Target, a thiamine-binding protein domain from Bacteroidota: MEKQVTAEMSFFPVQTGDYKSEINKAIEIIRGFNLEYKIGLLSTTVRGDQTLIFKMVYKVFSSMDEQCKFVLSVKYSNLPL

Starting antibody Fv, each chain numbered sequentially: VH: EVQLLESGGGLVQPGGSLRLSCAASGFTFSDSDMSWVRQAPGKGLEWVSAISLSGRLTYYADSVKGRFTISRDNSKNTLYLQMNSLRAEDTAVYYCVKKDNVLGSDDPDDIESWGRGTTVTVSS VL: QSVLTQPPSVSEAPGQRVTIACSGSSSIIGYYPVSWYQQLPGKAPTLLIYYNDRRPSGVSDRFSGSKSGTSASLAISGLQSEDEADYYCAARDDSTESFVFGGGTKVTVL

Folding the sequences together gives this model.
Amino acid sequence: MEKQVTAEMSFFPVQTGDYKSEINKAIEIIRGFNLEYKIGLLSTTVRGDQTLIFKMVYKVFSSMDEQCKFVLSVKYSNLPL
Amino acid sequence: EVQLLESGGGLVQPGGSLRLSCAASGFTFSDSDMSWVRQAPGKGLEWVSAISLSGRLTYYADSVKGRFTISRDNSKNTLYLQMNSLRAEDTAVYYCVKKDNVLGSDDPDDIESWGRGTTVTVSS
Amino acid sequence: QSVLTQPPSVSEAPGQRVTIACSGSSSIIGYYPVSWYQQLPGKAPTLLIYYNDRRPSGVSDRFSGSKSGTSASLAISGLQSEDEADYYCAARDDSTESFVFGGGTKVTVL
């Protein structure tokens, strides 16, 4: 059995006037992992294998680090859905 | 109901070009990632290309890189595949695929939908 | 390159159970969710299983999926003549930033 993890991610661009564009870039990176996701008003929830979830979060941070200043908040859970 | 209708297939000579279209309806097109999958006669499925919901990110199979270009026009609800420098091995049925993975849904329309395909034949 | 490997064919009598293996590398099946597709003769493929073991609404519970390590499996219980089709596994391949299909398995009902 793979180890399933849920991540609730909130990406907050700061010091930019075009924050929606930066949020959309982050969302498109998340979607590229082909994992189950739900986009809410304030956060995106993603569920998948533990290794892949942490890899995805790293990719979002490292890719967006070259784009803007931001705060990325992540809650991880090993609870079943 | 999600509907995906491919068009633009036909007979073309090697080295020629063709542009495939996929008209989408029954969902918010700009909220979905899209892809192309092909199947040569008597063969299995082969993923060809994918594009993110805004068109910012594109991906290609090695077999088509540099020859094919995926694009989308969200104002027209249409996905495209421009195919250049066509070869005999590009002969296939080309399927338009809508890909979403909505957490908590078991509705096929929230997960993955396929068109009926359009046939491309590359032959002298 | 890592490829998803499936047996080319399997067959069984009506009412029996068949399983189709899909083997890959840890960089594909070990981490990424596996989907399965049914392609009836002359038809476009349709999604049968997603996220390793889930069924979309409308798919019979005679179909089940599983994944362990670098192998995934599709099982068809209570085999019926309408199950004669080609079946494909698929998953994301990070090494090529692409999606890959297995070679397909033809199921024959004897």

The site spanned a target helix carrying Lys25, Glu28 and Arg31, the loop and strand that followed, and a second helix bearing Thr51, Leu52 and Lys55. The heavy chain met the first helix and the strand, while the light chain reached from the loop and strand to the second helix. All structures and binding outcomes here were computed, not measured.

Heavy-chain Ser54→Lys with Leu103→Val likely made a looser binder than the starting design, the first incumbent. Ser54 had hydrogen-bonded to target Glu28, and Leu103 had lain against the strand around target Tyr37. The mutant could not be placed reliably, so either loss might have mattered.

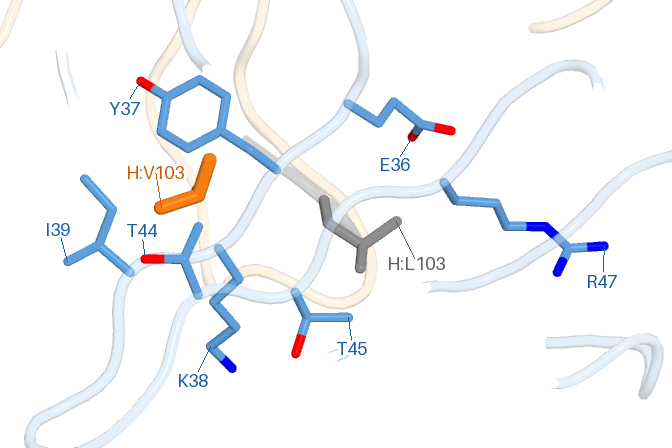
Heavy-chain Leu103→Val, overlaid on the earlier pose near target Glu36, Tyr37 and Lys38, with the old side chain gray, the new one orange and target residues blue. These views use one predicted model apiece and draw its polar contacts as dashes; a bond that most other predictions lack is treated as absent in the text.

Given heavy-chain Arg56→Lys and Asp100→Tyr, the antibody was predicted to bind worse. Arg56 had formed a salt bridge with target Glu28, and Asp100 another with target Arg31. Lysine kept its charge whereas tyrosine was neutral, but no trustworthy pose showed the consequences.

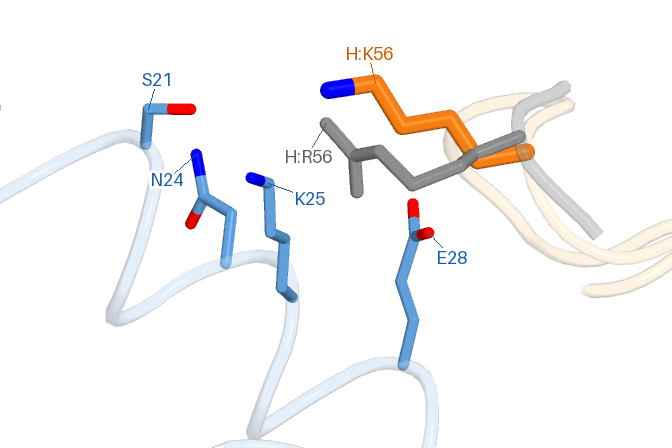
Heavy-chain Arg56→Lys, overlaid on the earlier pose near target Lys25 and Glu28.

The heavy-chain Ser32→Gly, Gly104→Asp mutant was dropped for weaker predicted binding. The original residues had only grazed target Arg31 and Glu36, and the new pose was uncertain. Adding or removing glycine can alter a loop's shape, but the contacts offered no explanation.

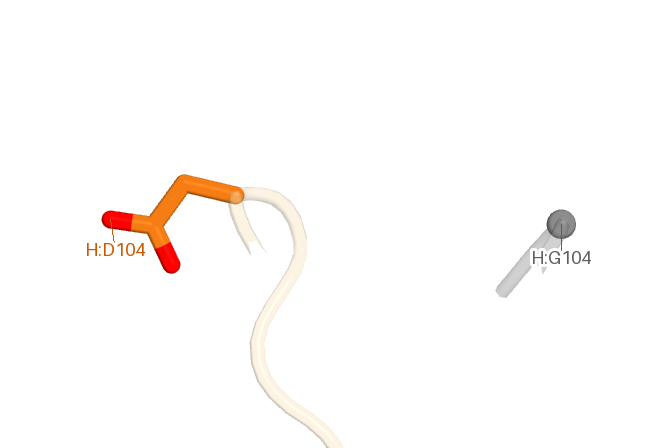
Heavy-chain Gly104→Asp, overlaid on the earlier pose, with no target residue close enough to draw.

With heavy-chain Arg56→Tyr and light-chain Tyr31→Arg, predicted affinity rose greatly, and this mutant became the incumbent. In CDR-H2, Tyr56 gave up the salt bridge to target Glu28 but extended its packing from Lys25 to Glu28, Ile29 and Gln67. In CDR-L1, the old tyrosine had rested on target Thr51, whereas arginine also reached Leu52 and paired with Asp49.

Light-chain Glu97 gained a salt bridge to target Lys59 too, although heavy-chain Asp100 and Asn101 lost hydrogen bonds to target Tyr37. Both new side chains plausibly helped, and their shares could not be separated.

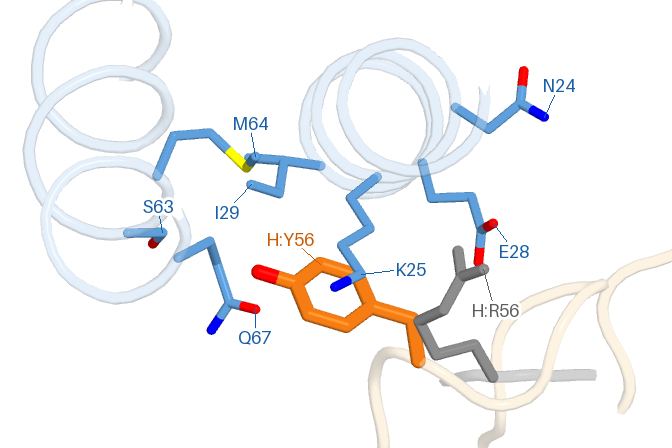
Heavy-chain Arg56→Tyr beside target Lys25, Glu28, Ile29 and Gln67.

Heavy-chain Tyr56→Gln with light-chain Asp94→Gly likely made a much looser binder than the incumbent. These changes removed the ring lying on target Ile29 and the carboxylate paired with target Lys55. No dependable pose remained.

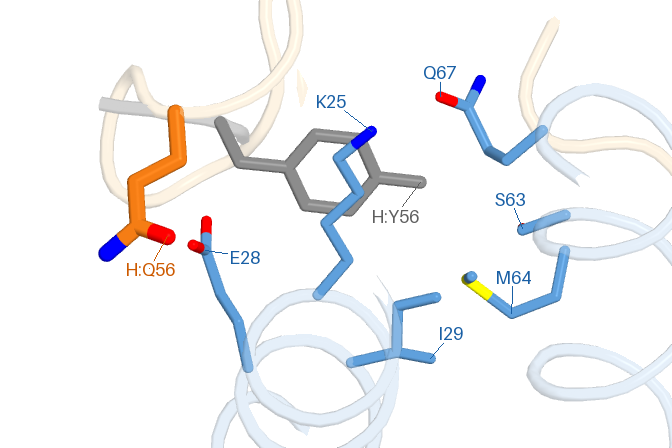
Heavy-chain Tyr56→Gln near target Lys25, Ile29 and Gln67.

Given heavy-chain Asp31→Arg and Leu53→Thr, the antibody was expected to bind better, and both changes were carried forward. Heavy-chain position 31 only brushed target Arg31 before and after. Leu53 had packed against target Glu28 and Arg31, whereas Thr53 hydrogen-bonded to Glu28 through backbone and side chain. A small hydroxyl-bearing residue suits a carboxylate, making threonine the more apparent, though untested, source of the gain.

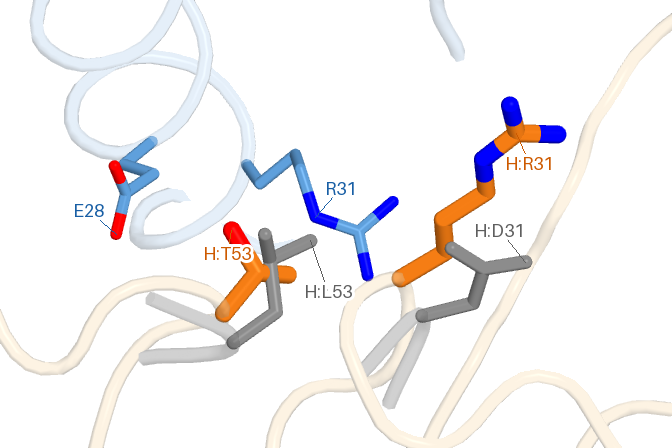
Heavy-chain Leu53→Thr and Asp31→Arg with target Glu28 and Arg31.

The heavy-chain Tyr56→Trp, light-chain Tyr51→Pro mutant was set aside as a weaker predicted binder. Tryptophan kept the tyrosine's packing and added target Met64. Proline, however, lost the contact with target Leu35 and the hydrogen bond to the Glu36 backbone. Salt bridges from light-chain Arg54 to target Glu36 and from light-chain Glu97 to target Lys59 also vanished, so the larger ring was not necessarily at fault.

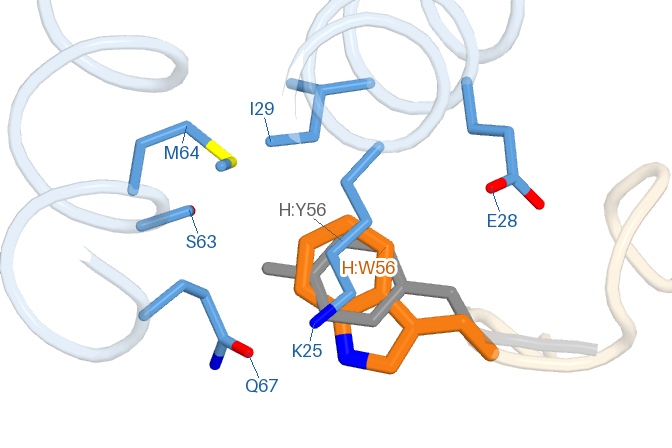
Heavy-chain Tyr56→Trp among target Lys25, Ile29, Met64 and Gln67.

After heavy-chain Ser52→Arg and Leu103→Lys, computed affinity fell sharply. Ser52 had hydrogen-bonded to target Glu28, and Leu103 had packed on target Leu35 and Glu36. Positive charges near glutamates might look attractive, but the model found no convincing pose, perhaps because these long side chains did not fit.

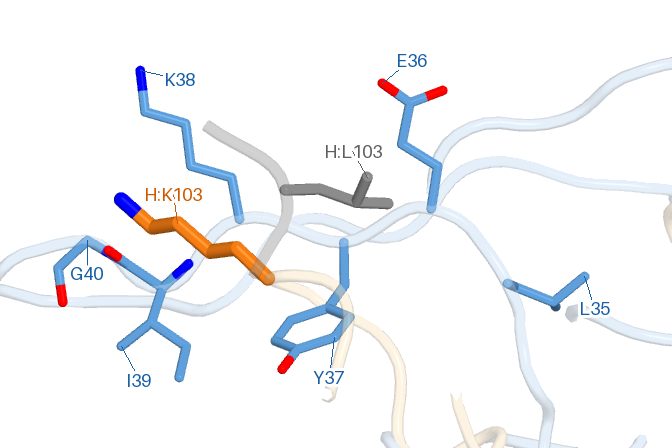
Heavy-chain Leu103→Lys, overlaid on the earlier pose near target Leu35, Glu36 and Tyr37.

Heavy-chain Asp33→Gly with light-chain Gly30→Asp likely loosened binding greatly. The first change removed a salt bridge to target Arg31, and the second put an acid where glycine had skimmed target Glu2. Lost attraction and new repulsion were both plausible, but the pose was too uncertain to tell.

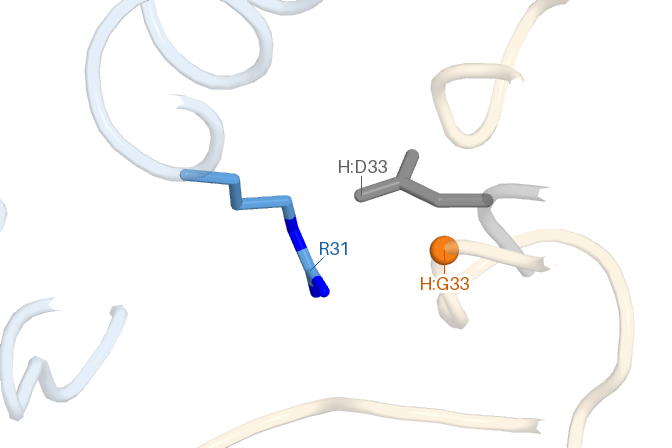
Heavy-chain Asp33→Gly beside target Arg31.

Given heavy-chain Ser32→Trp and Gly55→Leu, the antibody was predicted to bind far worse. The small originals had made only glancing contact with target Arg31 and Glu28. The mutant had no reliable placement, and the added bulk may have distorted the loops.

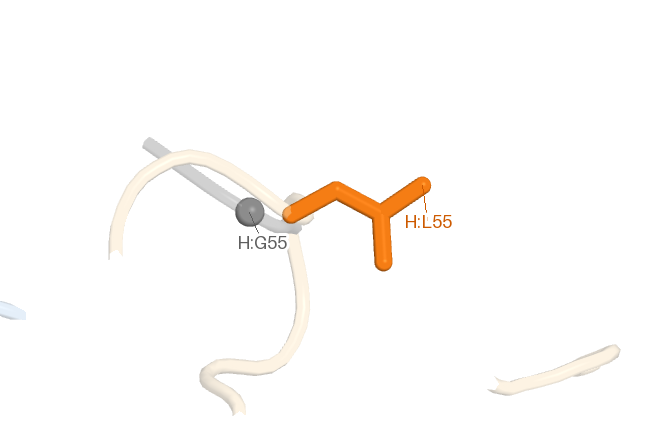
Heavy-chain Gly55→Leu, with no target residue near enough to draw.

The heavy-chain Leu57→Phe, light-chain Arg31→Thr mutant was dropped, its predicted binding much weaker. Phenylalanine added target Lys25 to the leucine's contacts with Glu28 and Ile29, but neighbouring heavy-chain Tyr56 lost target Ile29 and Gln67. Threonine retained only target Leu52, giving up Thr51 and the Asp49 salt bridge. Packing gained by one residue can thus coincide with packing lost next door.

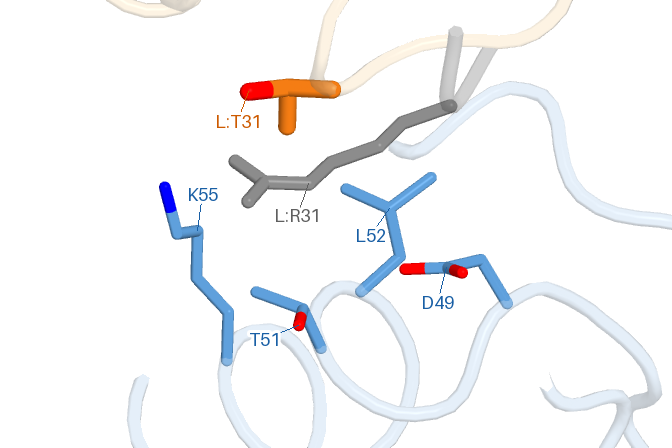
Light-chain Arg31→Thr near target Asp49, Thr51 and Leu52.

With heavy-chain Asp33→Ser and Gly55→Asn, much of the predicted affinity was lost. Serine replaced the salt bridge to target Arg31 with a hydrogen bond, and asparagine found no steady partner. The pose shifted, and heavy-chain Tyr56 left target Ile29 and Gln67. New hydrogen bonds from heavy-chain Asn101 to target Asn34 and Tyr37 apparently did not compensate.

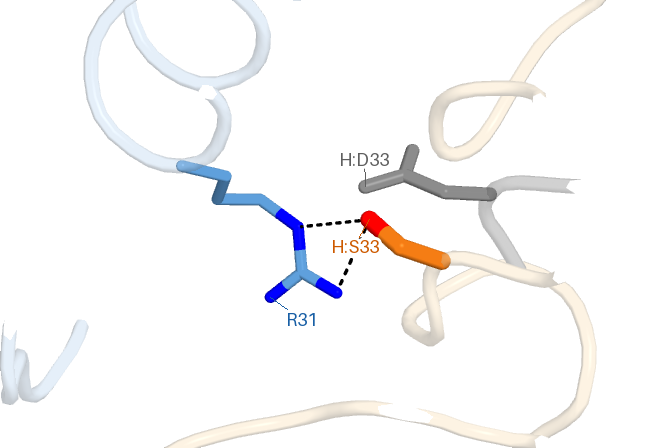
Heavy-chain Asp33→Ser beside target Arg31.

Heavy-chain Tyr56→His with Asn101→Leu likely made a far looser binder. The smaller, more polar ring touched only target Lys25, and heavy-chain Thr53 lost its backbone hydrogen bond to target Glu28. Position 101 stayed marginal to target Tyr37, so the lost tyrosine packing was the more visible explanation.

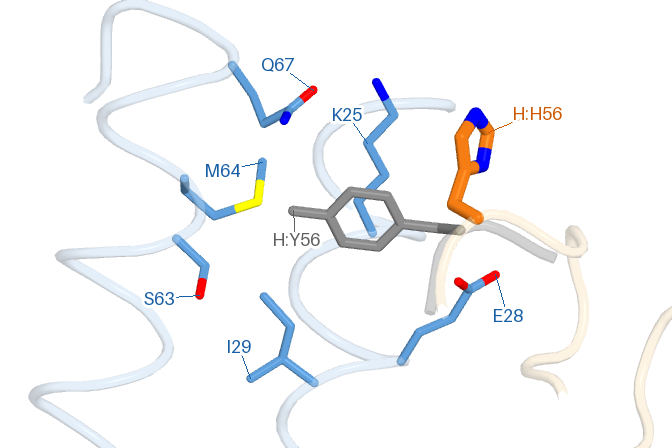
Heavy-chain Tyr56→His near target Lys25, Ile29 and Gln67.

Given light-chain Ile29→Thr and Gly30→Asn, the antibody was expected to bind better, and this mutant became the incumbent. Neither new residue held a steady target contact, and only the glycine had grazed target Glu2 before. The contacts did not explain the gain, though an effect on the shape of CDR-L1 was possible.

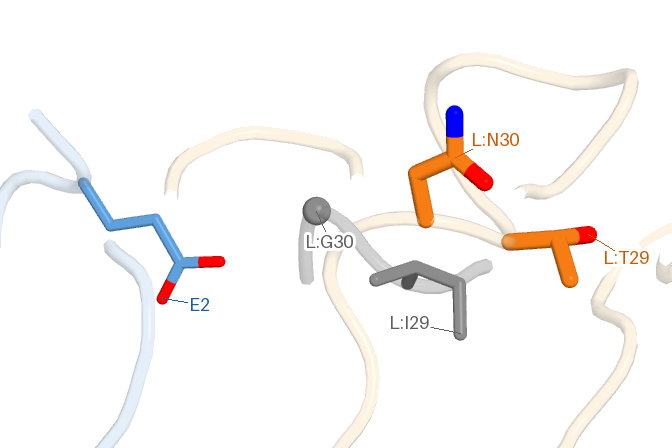
Light-chain Ile29→Thr and Gly30→Asn near target Glu2.

The heavy-chain Ser54→Pro, Val102→Asp mutant was discarded for much poorer predicted binding and lacked a credible pose. Proline has neither the hydroxyl nor the backbone NH that serine could offer target Glu28. Val102 had made no lasting target contact, although a charge there might have disturbed CDR-H3.

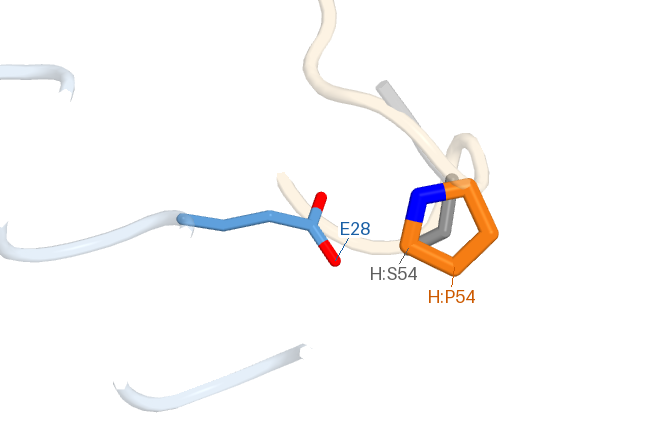
Heavy-chain Ser54→Pro, overlaid on the earlier pose beside target Glu28.

Following heavy-chain Tyr56→Ser and light-chain Arg31→Tyr, computed affinity dropped steeply. Serine hydrogen-bonded to target Glu28 but gave up the packing on Lys25, Ile29 and Gln67. The restored light-chain tyrosine touched target Thr51 and Leu52 without pairing with Asp49, and light-chain Glu97 lost target Lys59. This removed both features of the earlier large gain, again without separating them.

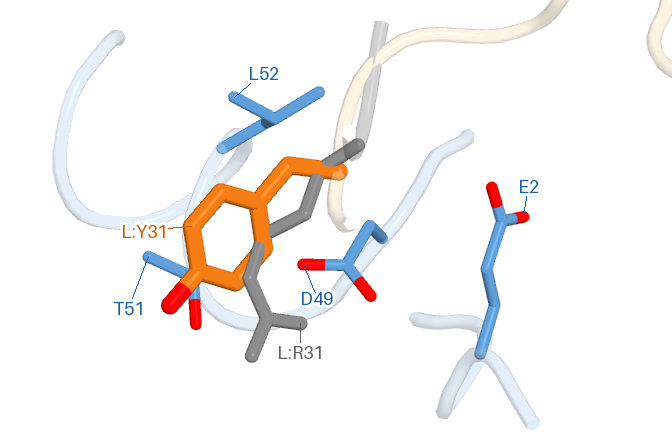
Light-chain Arg31→Tyr near target Asp49, Thr51 and Leu52.

Heavy-chain Leu57→Phe with light-chain Arg31→Thr, retried on the newer incumbent, likely made a much looser binder. Threonine again lost target Asp49 and Thr51, while phenylalanine again added target Lys25. Heavy-chain Tyr56 now hydrogen-bonded to target Gln67 but still lost Ile29, largely repeating the earlier pattern.

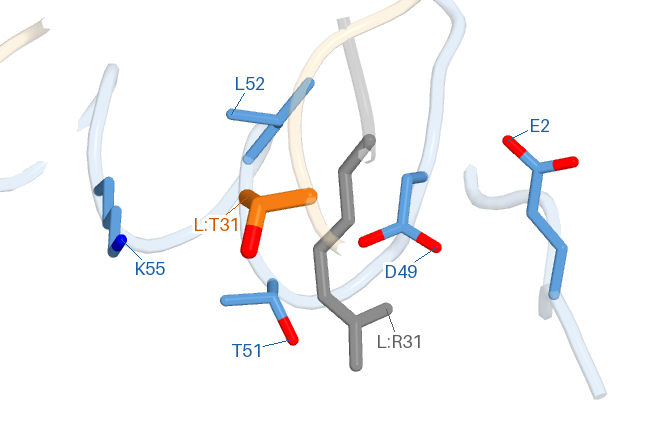
Light-chain Arg31→Thr with target Asp49, Thr51, Leu52 and Lys55.

Given light-chain Arg31→Gln and Tyr32→Arg, the antibody was predicted to bind worse. Glutamine kept only target Leu52. Arg32 preserved the tyrosine's packing on target Phe33 and Leu52 and added a hydrogen bond to the Phe33 backbone, while light-chain Arg92 lost its packing there. Moving the positive charge one position along did not recover the bridge to target Asp49.

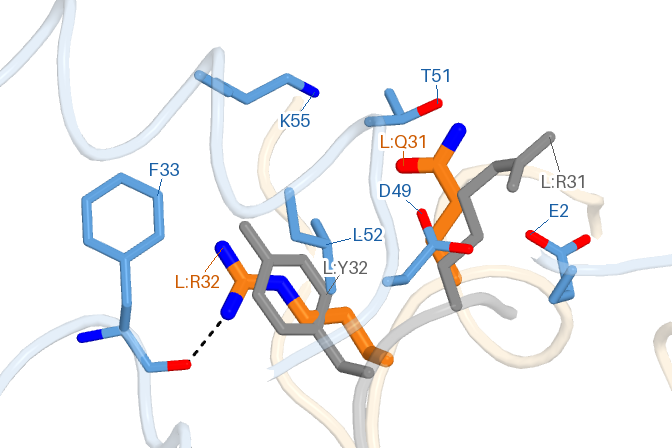
Light-chain Arg31→Gln and Tyr32→Arg near target Phe33, Asp49 and Leu52.

The best design carried heavy-chain Asp31→Arg, Leu53→Thr and Arg56→Tyr with light-chain Ile29→Thr, Gly30→Asn and Tyr31→Arg. It was predicted to bind far better than the start, with a confidently modelled interface.

Its sequence was: VH: EVQLLESGGGLVQPGGSLRLSCAASGFTFSRSDMSWVRQAPGKGLEWVSAISTSGYLTYYADSVKGRFTISRDNSKNTLYLQMNSLRAEDTAVYYCVKKDNVLGSDDPDDIESWGRGTTVTVSS VL: QSVLTQPPSVSEAPGQRVTIACSGSSSITNRYPVSWYQQLPGKAPTLLIYYNDRRPSGVSDRFSGSKSGTSASLAISGLQSEDEADYYCAARDDSTESFVFGGGTKVTVL

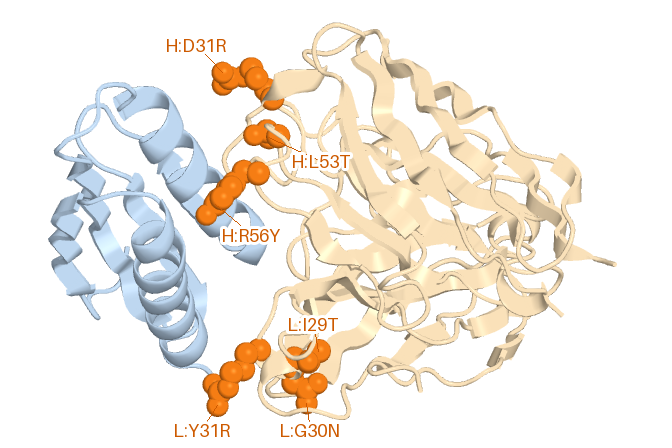
The final complex, with the target pale blue, the binder pale orange and side chains differing from the start as orange spheres.

On the heavy chain, the predictions favored small hydroxyl-bearing residues at 52, 53 and 54 around target Glu28, and an acid at 33 facing target Arg31. They also favored tyrosine at 56 across target Lys25, Ile29 and Gln67, with leucine at 57 beside it and at 103 against target Leu35 and Glu36.

On the light chain, they favored arginine at 31, able to pack on target Thr51 and Leu52 while pairing with Asp49. Tyr32, Pro33, Tyr51 and Arg92 covered the target stretch from Gly32 to Glu36. Light-chain Arg54, Lys67, Asp94 and Glu97 supplied opposite charges to target Glu36, Glu2, Lys55 and Lys59, respectively.

The predictions argued against smaller polar residues at heavy-chain 56, neutral ones at heavy-chain 33 or light-chain 31, long side chains or proline at heavy-chain 52 and 54, and replacing heavy-chain Gly55. Because every mutant carried paired changes, each of these preferences remained an inference.